# Shaping a nanobody against an archaeal nucleotidyltransferase domain

The starting design is a 124-residue nanobody that lays its CDR3 loop along a strand of its target, a nucleotidyltransferase domain-containing protein from a Thermoproteota archaeon. CDR1 and CDR2 rest against a neighbouring helix. All structures and changes in binding here are computed, not measured.

Target: MEDIIKPLSSRKEVLFAFLFGSAARGEASSLSDVDIGVFLDPSLSEEDMLEVLMEIASQLKVGIKGDLVLLNKASPSLAFEVIRGRALVVRDERALKEFVHRTLKIYHDRRHYDLRWARRILSR

Starting design: QVQLVESGGGSVQAGGSLRLSCAASGSISSFNQMAWFRQAPGKGREGVAVIRLGTPITDAVKGRFTISQDNAKNTLYLQMNSLKPEDTAMYYCAAISPFRINLEGYDPSSYDYWGQGTQVTVSS

The predicted pose of the binder on its target:
Amino acid sequence: MEDIIKPLSSRKEVLFAFLFGSAARGEASSLSDVDIGVFLDPSLSEEDMLEVLMEIASQLKVGIKGDLVLLNKASPSLAFEVIRGRALVVRDERALKEFVHRTLKIYHDRRHYDLRWARRILSR
Amino acid sequence: QVQLVESGGGSVQAGGSLRLSCAASGSISSFNQMAWFRQAPGKGREGVAVIRLGTPITDAVKGRFTISQDNAKNTLYLQMNSLKPEDTAMYYCAAISPFRINLEGYDPSSYDYWGQGTQVTVSS
Repeated sequence: MEDIIKPLSSRKEVLFAFLFGSAARGEASSLSDVDIGVFLDPSLSEEDMLEVLMEIASQLKVGIKGDLVLLNKASPSLAFEVIRGRALVVRDERALKEFVHRTLKIYHDRRHYDLRWARRILSR
Repeated sequence: QVQLVESGGGSVQAGGSLRLSCAASGSISSFNQMAWFRQAPGKGREGVAVIRLGTPITDAVKGRFTISQDNAKNTLYLQMNSLKPEDTAMYYCAAISPFRINLEGYDPSSYDYWGQGTQVTVSS
């Protein structure tokens, strides 16, 4: 974990980062995917955010399986999966709390739509 | 809706060279990760080379193949040198949705857009 945390924690652009997916649920093994979400300084342009992602990826250990995801652009469902994971770096607690609050509010609204779709299928 | 179309495949004698092209219907610069994969009969898809934001990330096939990108022509390339019969396969161009990076680079399930492939046949 230190070889994952250090590239994230050493960068001021990273306001917070999460481990999510199977690794965060304690299902991790040497063959498990390591999914990492990073939330970058929102004052950065999209181009600069992509460059920071590339630099983080280059600093990670070669052969890590899994994805690196920009949380600033995450869908509500992806954001919800991420916050159920494990925080690796928290540089800006206010930004993290705002992200969590927004995610929970939006996800509850989308769950309503998901239930309607499921009920339509079941009533066939 | 992004379409990827490969070209440049064909038959060549061992030791020869080919250059594969992948034309994109959308702007190729909008993808932060693209790759070439190949699939020989009876085998799974295998990663060959990966490029992130115009920078090659891996040296696949022991330095015989070179991935590159020309944003002005909206095209991804694979220069294949010193070809061997074991390089015979269907070759595919692939791209990941923006703001996500597959850390290993060669996990086909992380790639969202695929071309139809171009056949490369290397005779001894």

Numbering runs sequentially along each chain, without an antibody scheme. Binder residues F99, I101, L103 and E104 form backbone hydrogen bonds with target L70, L68, G66 and I64, respectively. The target's D67 meets binder R100, N102 and S110, while its helix presents L50, L53, M54, A57 and S58. Each design adds mutations to the running best, initially this starting sequence.

## 1. I57Y and I101V

Q: Binder I57, in CDR2, has no lasting target contact. I101 packs against target L53, M54, A57 and L68. Would I57Y with I101V hurt the binder's grip?

A: No, it is predicted to improve it, and this becomes the running best. V101 keeps the backbone bond and touches target L53 and M54, while Y57 makes no steady contact. A smaller hydrophobic residue may fit better between helix and strand, though either mutation could be responsible.

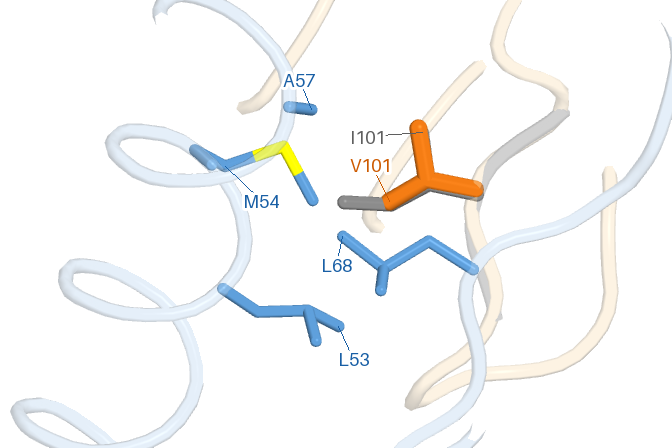
I101V beside target L53, M54, A57 and L68, with the old side chain gray, the new one orange and target residues blue. In every panel, a dashed line is a polar contact in that particular model; the text follows the consensus of the predictions, so the two can differ.

## 2. R100L and S110Y

Q: In CDR3, R100 lies against target V69 and forms a salt bridge with D67, to which binder S110 hydrogen-bonds. Which binds more strongly, R100L with S110Y or the running best?

A: The running best, by a wide predicted margin. The variant has no reliable pose. Leucine cannot pair with a carboxylate and tyrosine is much bulkier than serine, so target D67 probably loses its support.

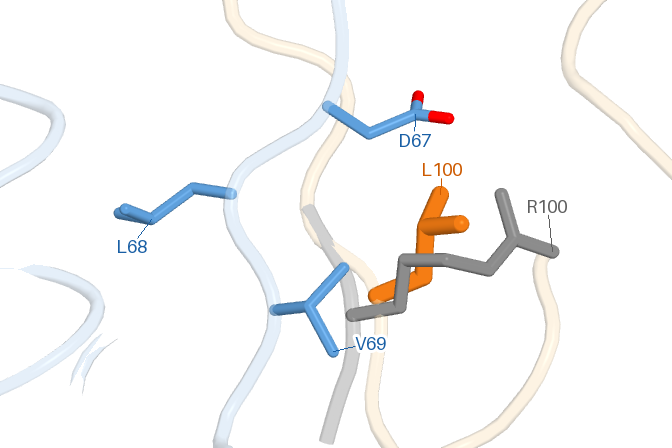
R100L with target D67, L68 and V69.

## 3. M34V and R52G

Q: M34, in CDR1, makes no steady contact, while R52, in CDR2, leans on target M54. True or false: M34V with R52G strengthens binding.

A: True, predicted binding improves, and both mutations carry forward. Neither new residue steadily touches the target, but binder L53 shifts from target M54 to A57 and S58. Binder V101 gains target A57, and L103 loses target L68. Removing the long arginine may let CDR2 settle against the helix, although M34V could also contribute.

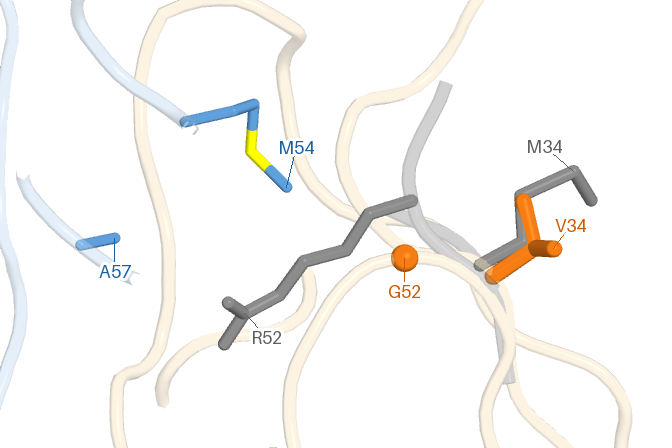
R52G and M34V with target M54 and A57.

## 4. N32G and F99I

Q: N32, in CDR1, touches target M54. F99, in CDR3, reaches target E46, L50, L70 and K73. Would N32G with F99I loosen the binder's hold?

A: Yes, it is expected to weaken binding. G32 only grazes the helix. I99 retains the backbone bond and packing at target L70 and K73, but loses E46 and L50. Glycine may cost CDR1 useful packing or rigidity, though the mutations' effects cannot be separated.

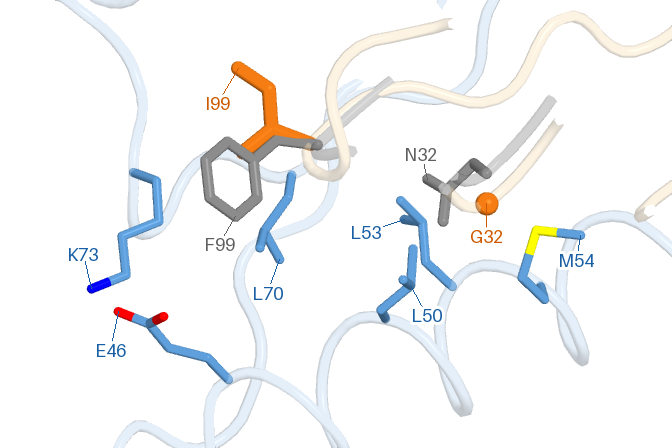
F99I and N32G with target E46, L50, L53, M54, L70 and K73.

## 5. V101F and S110T

Q: Binder V101 sits against target L53, M54 and A57, and S110 bonds to target D67. How does V101F with S110T rank against the running best?

A: The running best is predicted to bind far more strongly. The variant cannot be placed with confidence. Phenylalanine may overfill the space beside the helix, and threonine's extra methyl may misalign the hydroxyl.

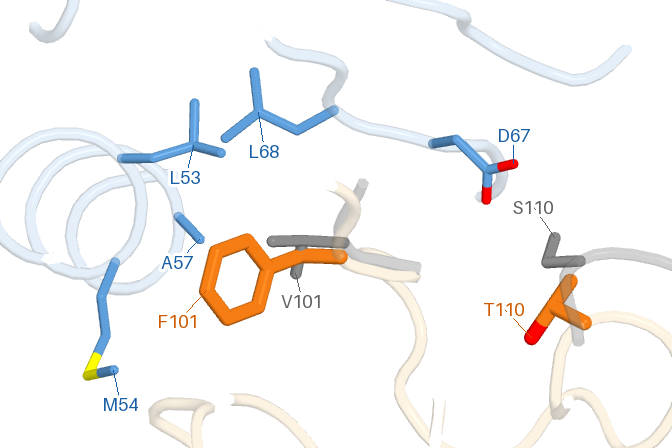
V101F and S110T with target L53, M54, A57, D67 and L68.

## 6. P98A and N102K

Q: In CDR3, P98 brushes target L50 and L53, while N102 hydrogen-bonds to target D67 and the G66 backbone. True or false: P98A with N102K tightens binding.

A: False; computed binding gets much weaker, and no convincing pose emerges. Lysine probably cannot reproduce the short amide's hydrogen bonds, and losing proline may slacken the loop.

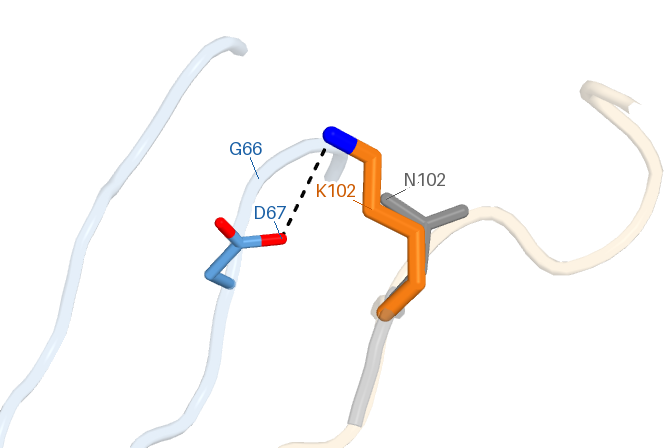
N102K with target G66 and D67.

## 7. P56T and F99T

Q: P56, in CDR2, has no stable contact, and binder F99 touches target E46, L50, L70 and K73. Would P56T with F99T hurt the grip?

A: No, the modelled grip improves, making this the running best. T99 keeps the backbone bond and packing at target L70 and K73, while T56 has no steady partner. Binder P98 now packs against target L50, and binder L53 regains target M54.

The aromatic ring appears dispensable. However, I99 makes the same contacts in design 4, so those contacts alone do not explain the gain.

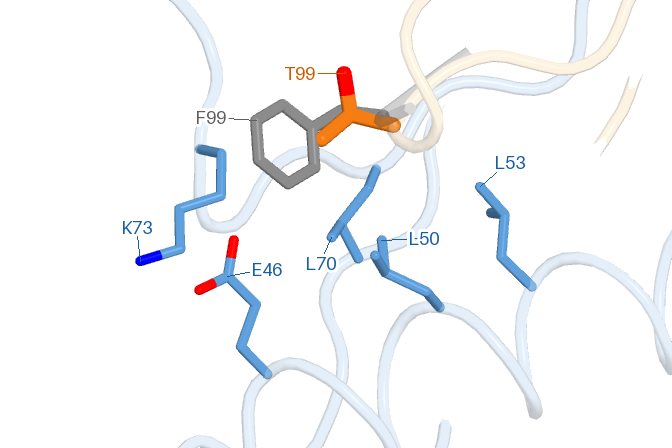
F99T with target E46, L50, L53, L70 and K73.

## 8. L53V and P98T

Q: Binder L53 covers target M54, A57 and S58, and P98 rests on target L50. Which binds more strongly, L53V with P98T or the running best?

A: The running best, according to the prediction. V53 loses target M54, and although T98 still meets L50, binder T99 stops packing against target L70. A shorter CDR2 side chain or a less constrained CDR3 may loosen the fit.

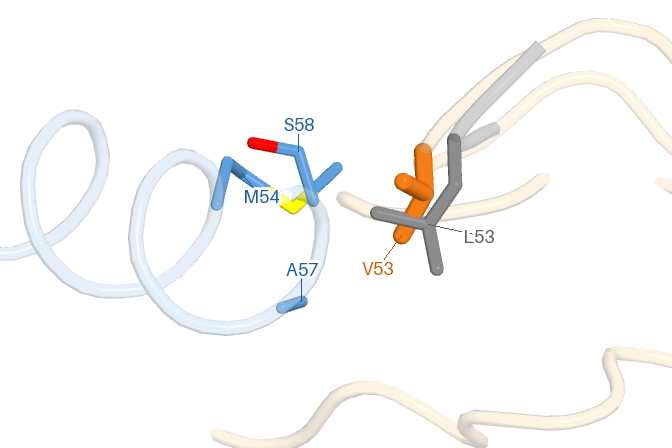
L53V with target M54, A57 and S58.

## 9. N102D and L103R

Q: Binder N102 bonds to target G66 and D67, while L103 nestles among target A57, L60, I64, G66 and D67. True or false: N102D with L103R strengthens binding.

A: False; predicted binding falls sharply, leaving no trustworthy pose. Aspartate would face the target's negative D67, and arginine would bring charge into a largely hydrophobic pocket. Either could explain the loss.

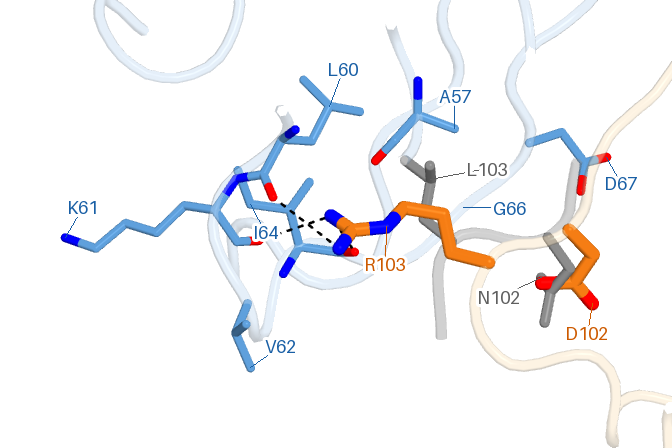
L103R and N102D with target A57, L60, K61, V62, I64, G66 and D67.

## 10. P98I and S110A

Q: Binder P98 touches target L50, and S110 offers its hydroxyl to target D67. Would P98I with S110A weaken the hold?

A: Yes, the predicted loss is large, and the binder's placement becomes uncertain. Alanine has no hydroxyl to offer, while isoleucine lacks the ring that may help proline shape CDR3.

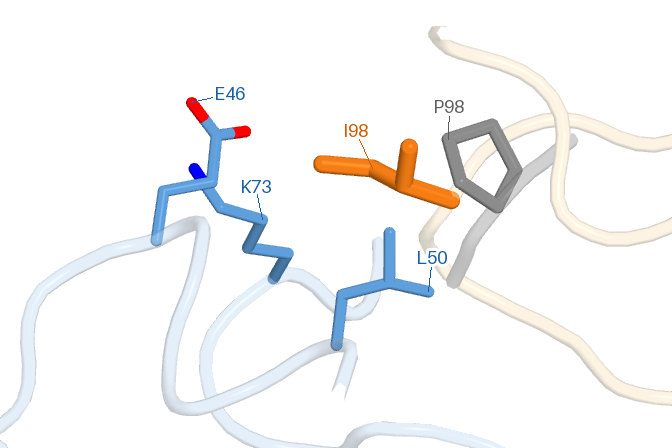
P98I with target E46, L50 and K73.

## 11. D107E and S110G

Q: D107, in CDR3, lies near the target's similarly charged D33, and binder S110 bonds to target D67. Where does D107E with S110G rank against the running best?

A: Far below it in computed binding. E107 skims target K65, and G110 makes no steady contact. Binder N102 and E104 also lose their bonds to the backbone of target G66 and I64, suggesting that the disturbance spreads along CDR3.

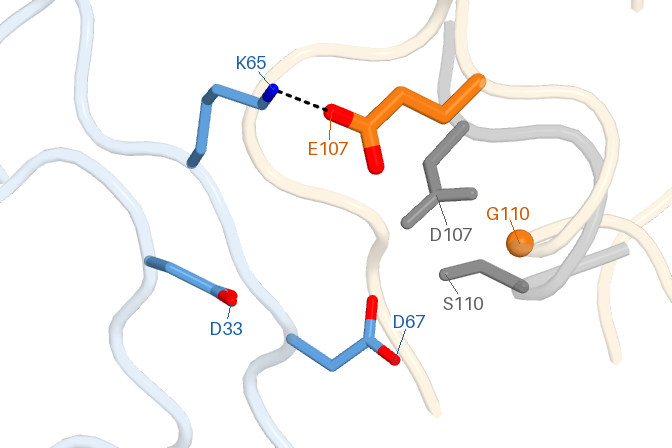
D107E and S110G with target D33, K65 and D67.

## 12. G52E and L103D

Q: Binder G52 hardly reaches target M54, while L103 occupies the pocket by target L60 and I64. True or false: G52E with L103D improves binding.

A: False; binding is expected to be much weaker, with no dependable pose. Burying aspartate among hydrophobic residues is probably costly, and glutamate may crowd CDR2.

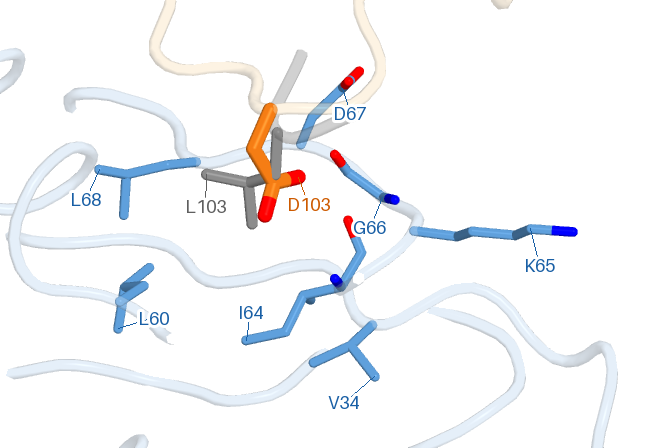
L103D, laid onto the earlier design's pose, with target V34, L60, I64, K65, G66, D67 and L68.

## 13. R100H and L103I

Q: Binder R100 pairs with target D67 and touches V69, while L103 packs between target A57 and the loop around I64. Would R100H with L103I hurt the grip?

A: Yes, predicted binding weakens greatly. H100 keeps target V69 but loses the salt bridge, and I103 trades target A57 for L68. Binder L53 and P98 lose helix contacts, although N32 gains target L50. The missing charge is a plausible cause, as is isoleucine's different branching.

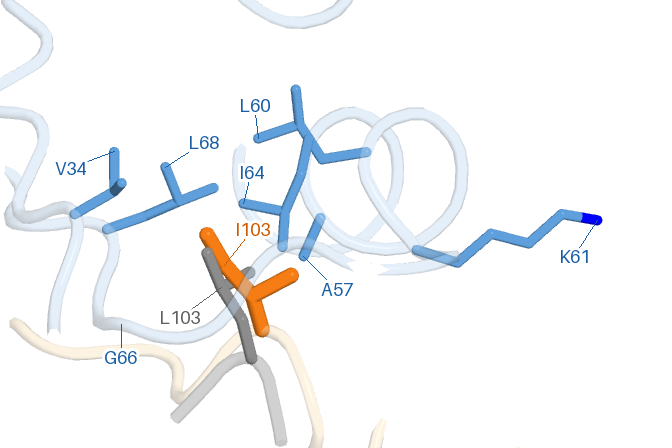
L103I with target V34, A57, L60, K61, I64, G66 and L68.

## 14. L53V and E104K

Q: Binder L53 touches target M54, A57 and S58, and E104, in CDR3, lies against target K65. Which binds more strongly, L53V with E104K or the running best?

A: The running best is predicted to be stronger. V53 keeps those helix contacts, while K104 retains its backbone bond but leaves target K65. Binder P98 loses target L50, and L103 gains target L68. Repulsion between the lysines may contribute, though L53V also appears in the weaker design 8.

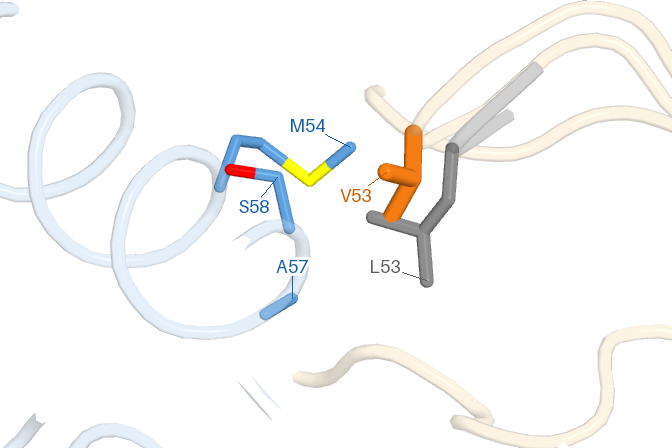
L53V beside target M54, A57 and S58.

## 15. L103E and S110R

Q: Binder L103 sits among target A57, L60 and I64, and S110 bonds to target D67. True or false: L103E with S110R strengthens binding.

A: False; modelled binding drops steeply, and no clear pose remains. Glutamate probably suits the hydrophobic pocket poorly. Arginine could in principle pair with target D67, but may be too long for serine's place.

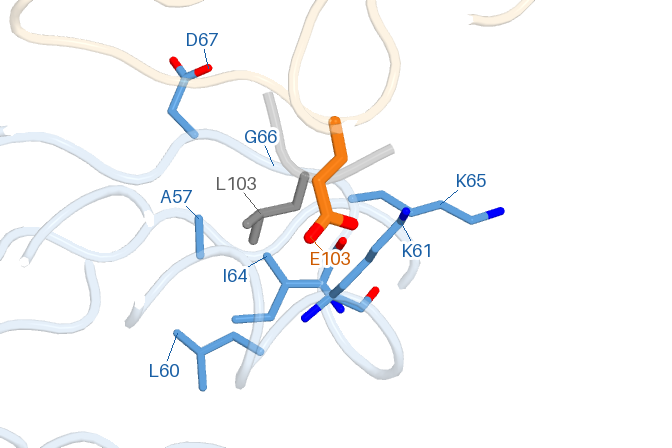
L103E with target A57, L60, K61, I64, K65, G66 and D67.

## 16. G52R and E104W

Q: Binder G52 grazes target M54, while E104 touches target K65 and bonds to I64. Would G52R with E104W loosen the hold?

A: Yes, it is predicted to weaken binding. R52 packs against target M54, and W104 keeps glutamate's contacts. Elsewhere, binder L53 loses target A57, R100 stops packing against D67, N102 moves its bond from target G66 to K65, and L103 gains L68. Restoring arginine may partly undo the settling seen in design 3, though tryptophan could share the blame.

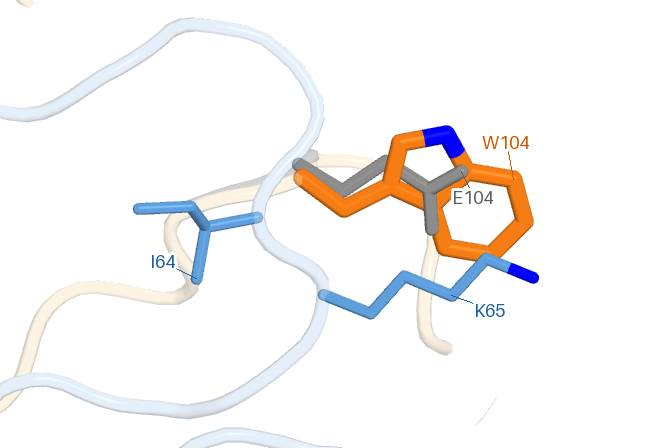
E104W with target I64 and K65.

## 17. G52I and L53M

Q: In CDR2, G52 lightly brushes target M54, and binder L53 spans target M54, A57 and S58. How does G52I with L53M rank against the running best?

A: The running best has far stronger predicted binding, and the variant finds no reliable pose. Isoleucine may block a loop shape that glycine allows, and flexible methionine may fit the helix less well.

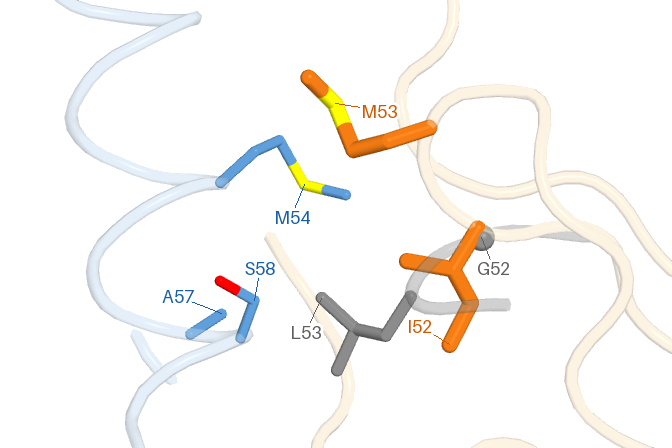
L53M and G52I, laid onto the earlier design's pose, with target M54, A57 and S58.

## The overall best

Design 7 is the overall best, carrying M34V, R52G, P56T, I57Y, F99T and I101V. It is predicted to bind far better than the start, and its interface is modelled with confidence.

Final design: QVQLVESGGGSVQAGGSLRLSCAASGSISSFNQVAWFRQAPGKGREGVAVIGLGTTYTDAVKGRFTISQDNAKNTLYLQMNSLKPEDTAMYYCAAISPTRVNLEGYDPSSYDYWGQGTQVTVSS

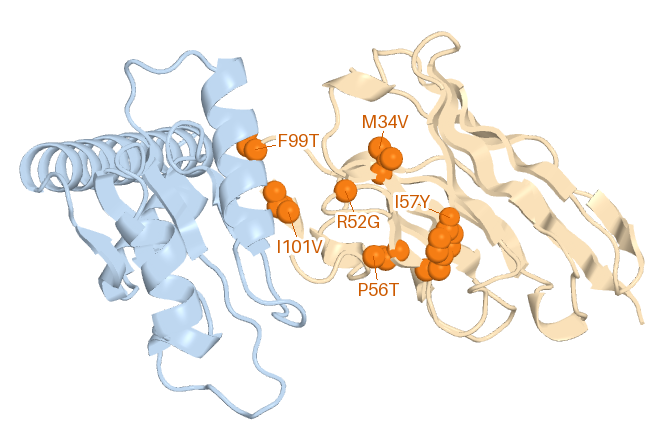
The whole final complex, with the target pale blue, the binder pale orange and side chains that differ from the start as orange spheres.

## What this target wants

The predictions favor a CDR3 whose backbone pairs with the target from I64 to L70, through binder positions 99, 101, 103 and 104. Because the mutations come in pairs, preferences at individual positions are inferences.

Around target D67, they favor the binder's positive R100, the amide of N102 and the small hydroxyl of S110. In the pocket by target L60 and I64, they favor leucine at 103. Every design that alters one of these residues fares far worse, even with a conservative replacement.

Elsewhere on the binder, modest size is favored: valine at 101, threonine at 99 and glycine at 52. Binder N32, L53 and P98 cover the helix, and acidic E104 suits target K65. Binder V34, T56 and Y57 accompany the gains without steady contacts that would explain them.

The predictions argue against charge at binder position 103, bulk at 52 or 101, replacing the proline at 98, and anything that deprives target D67 of its partners.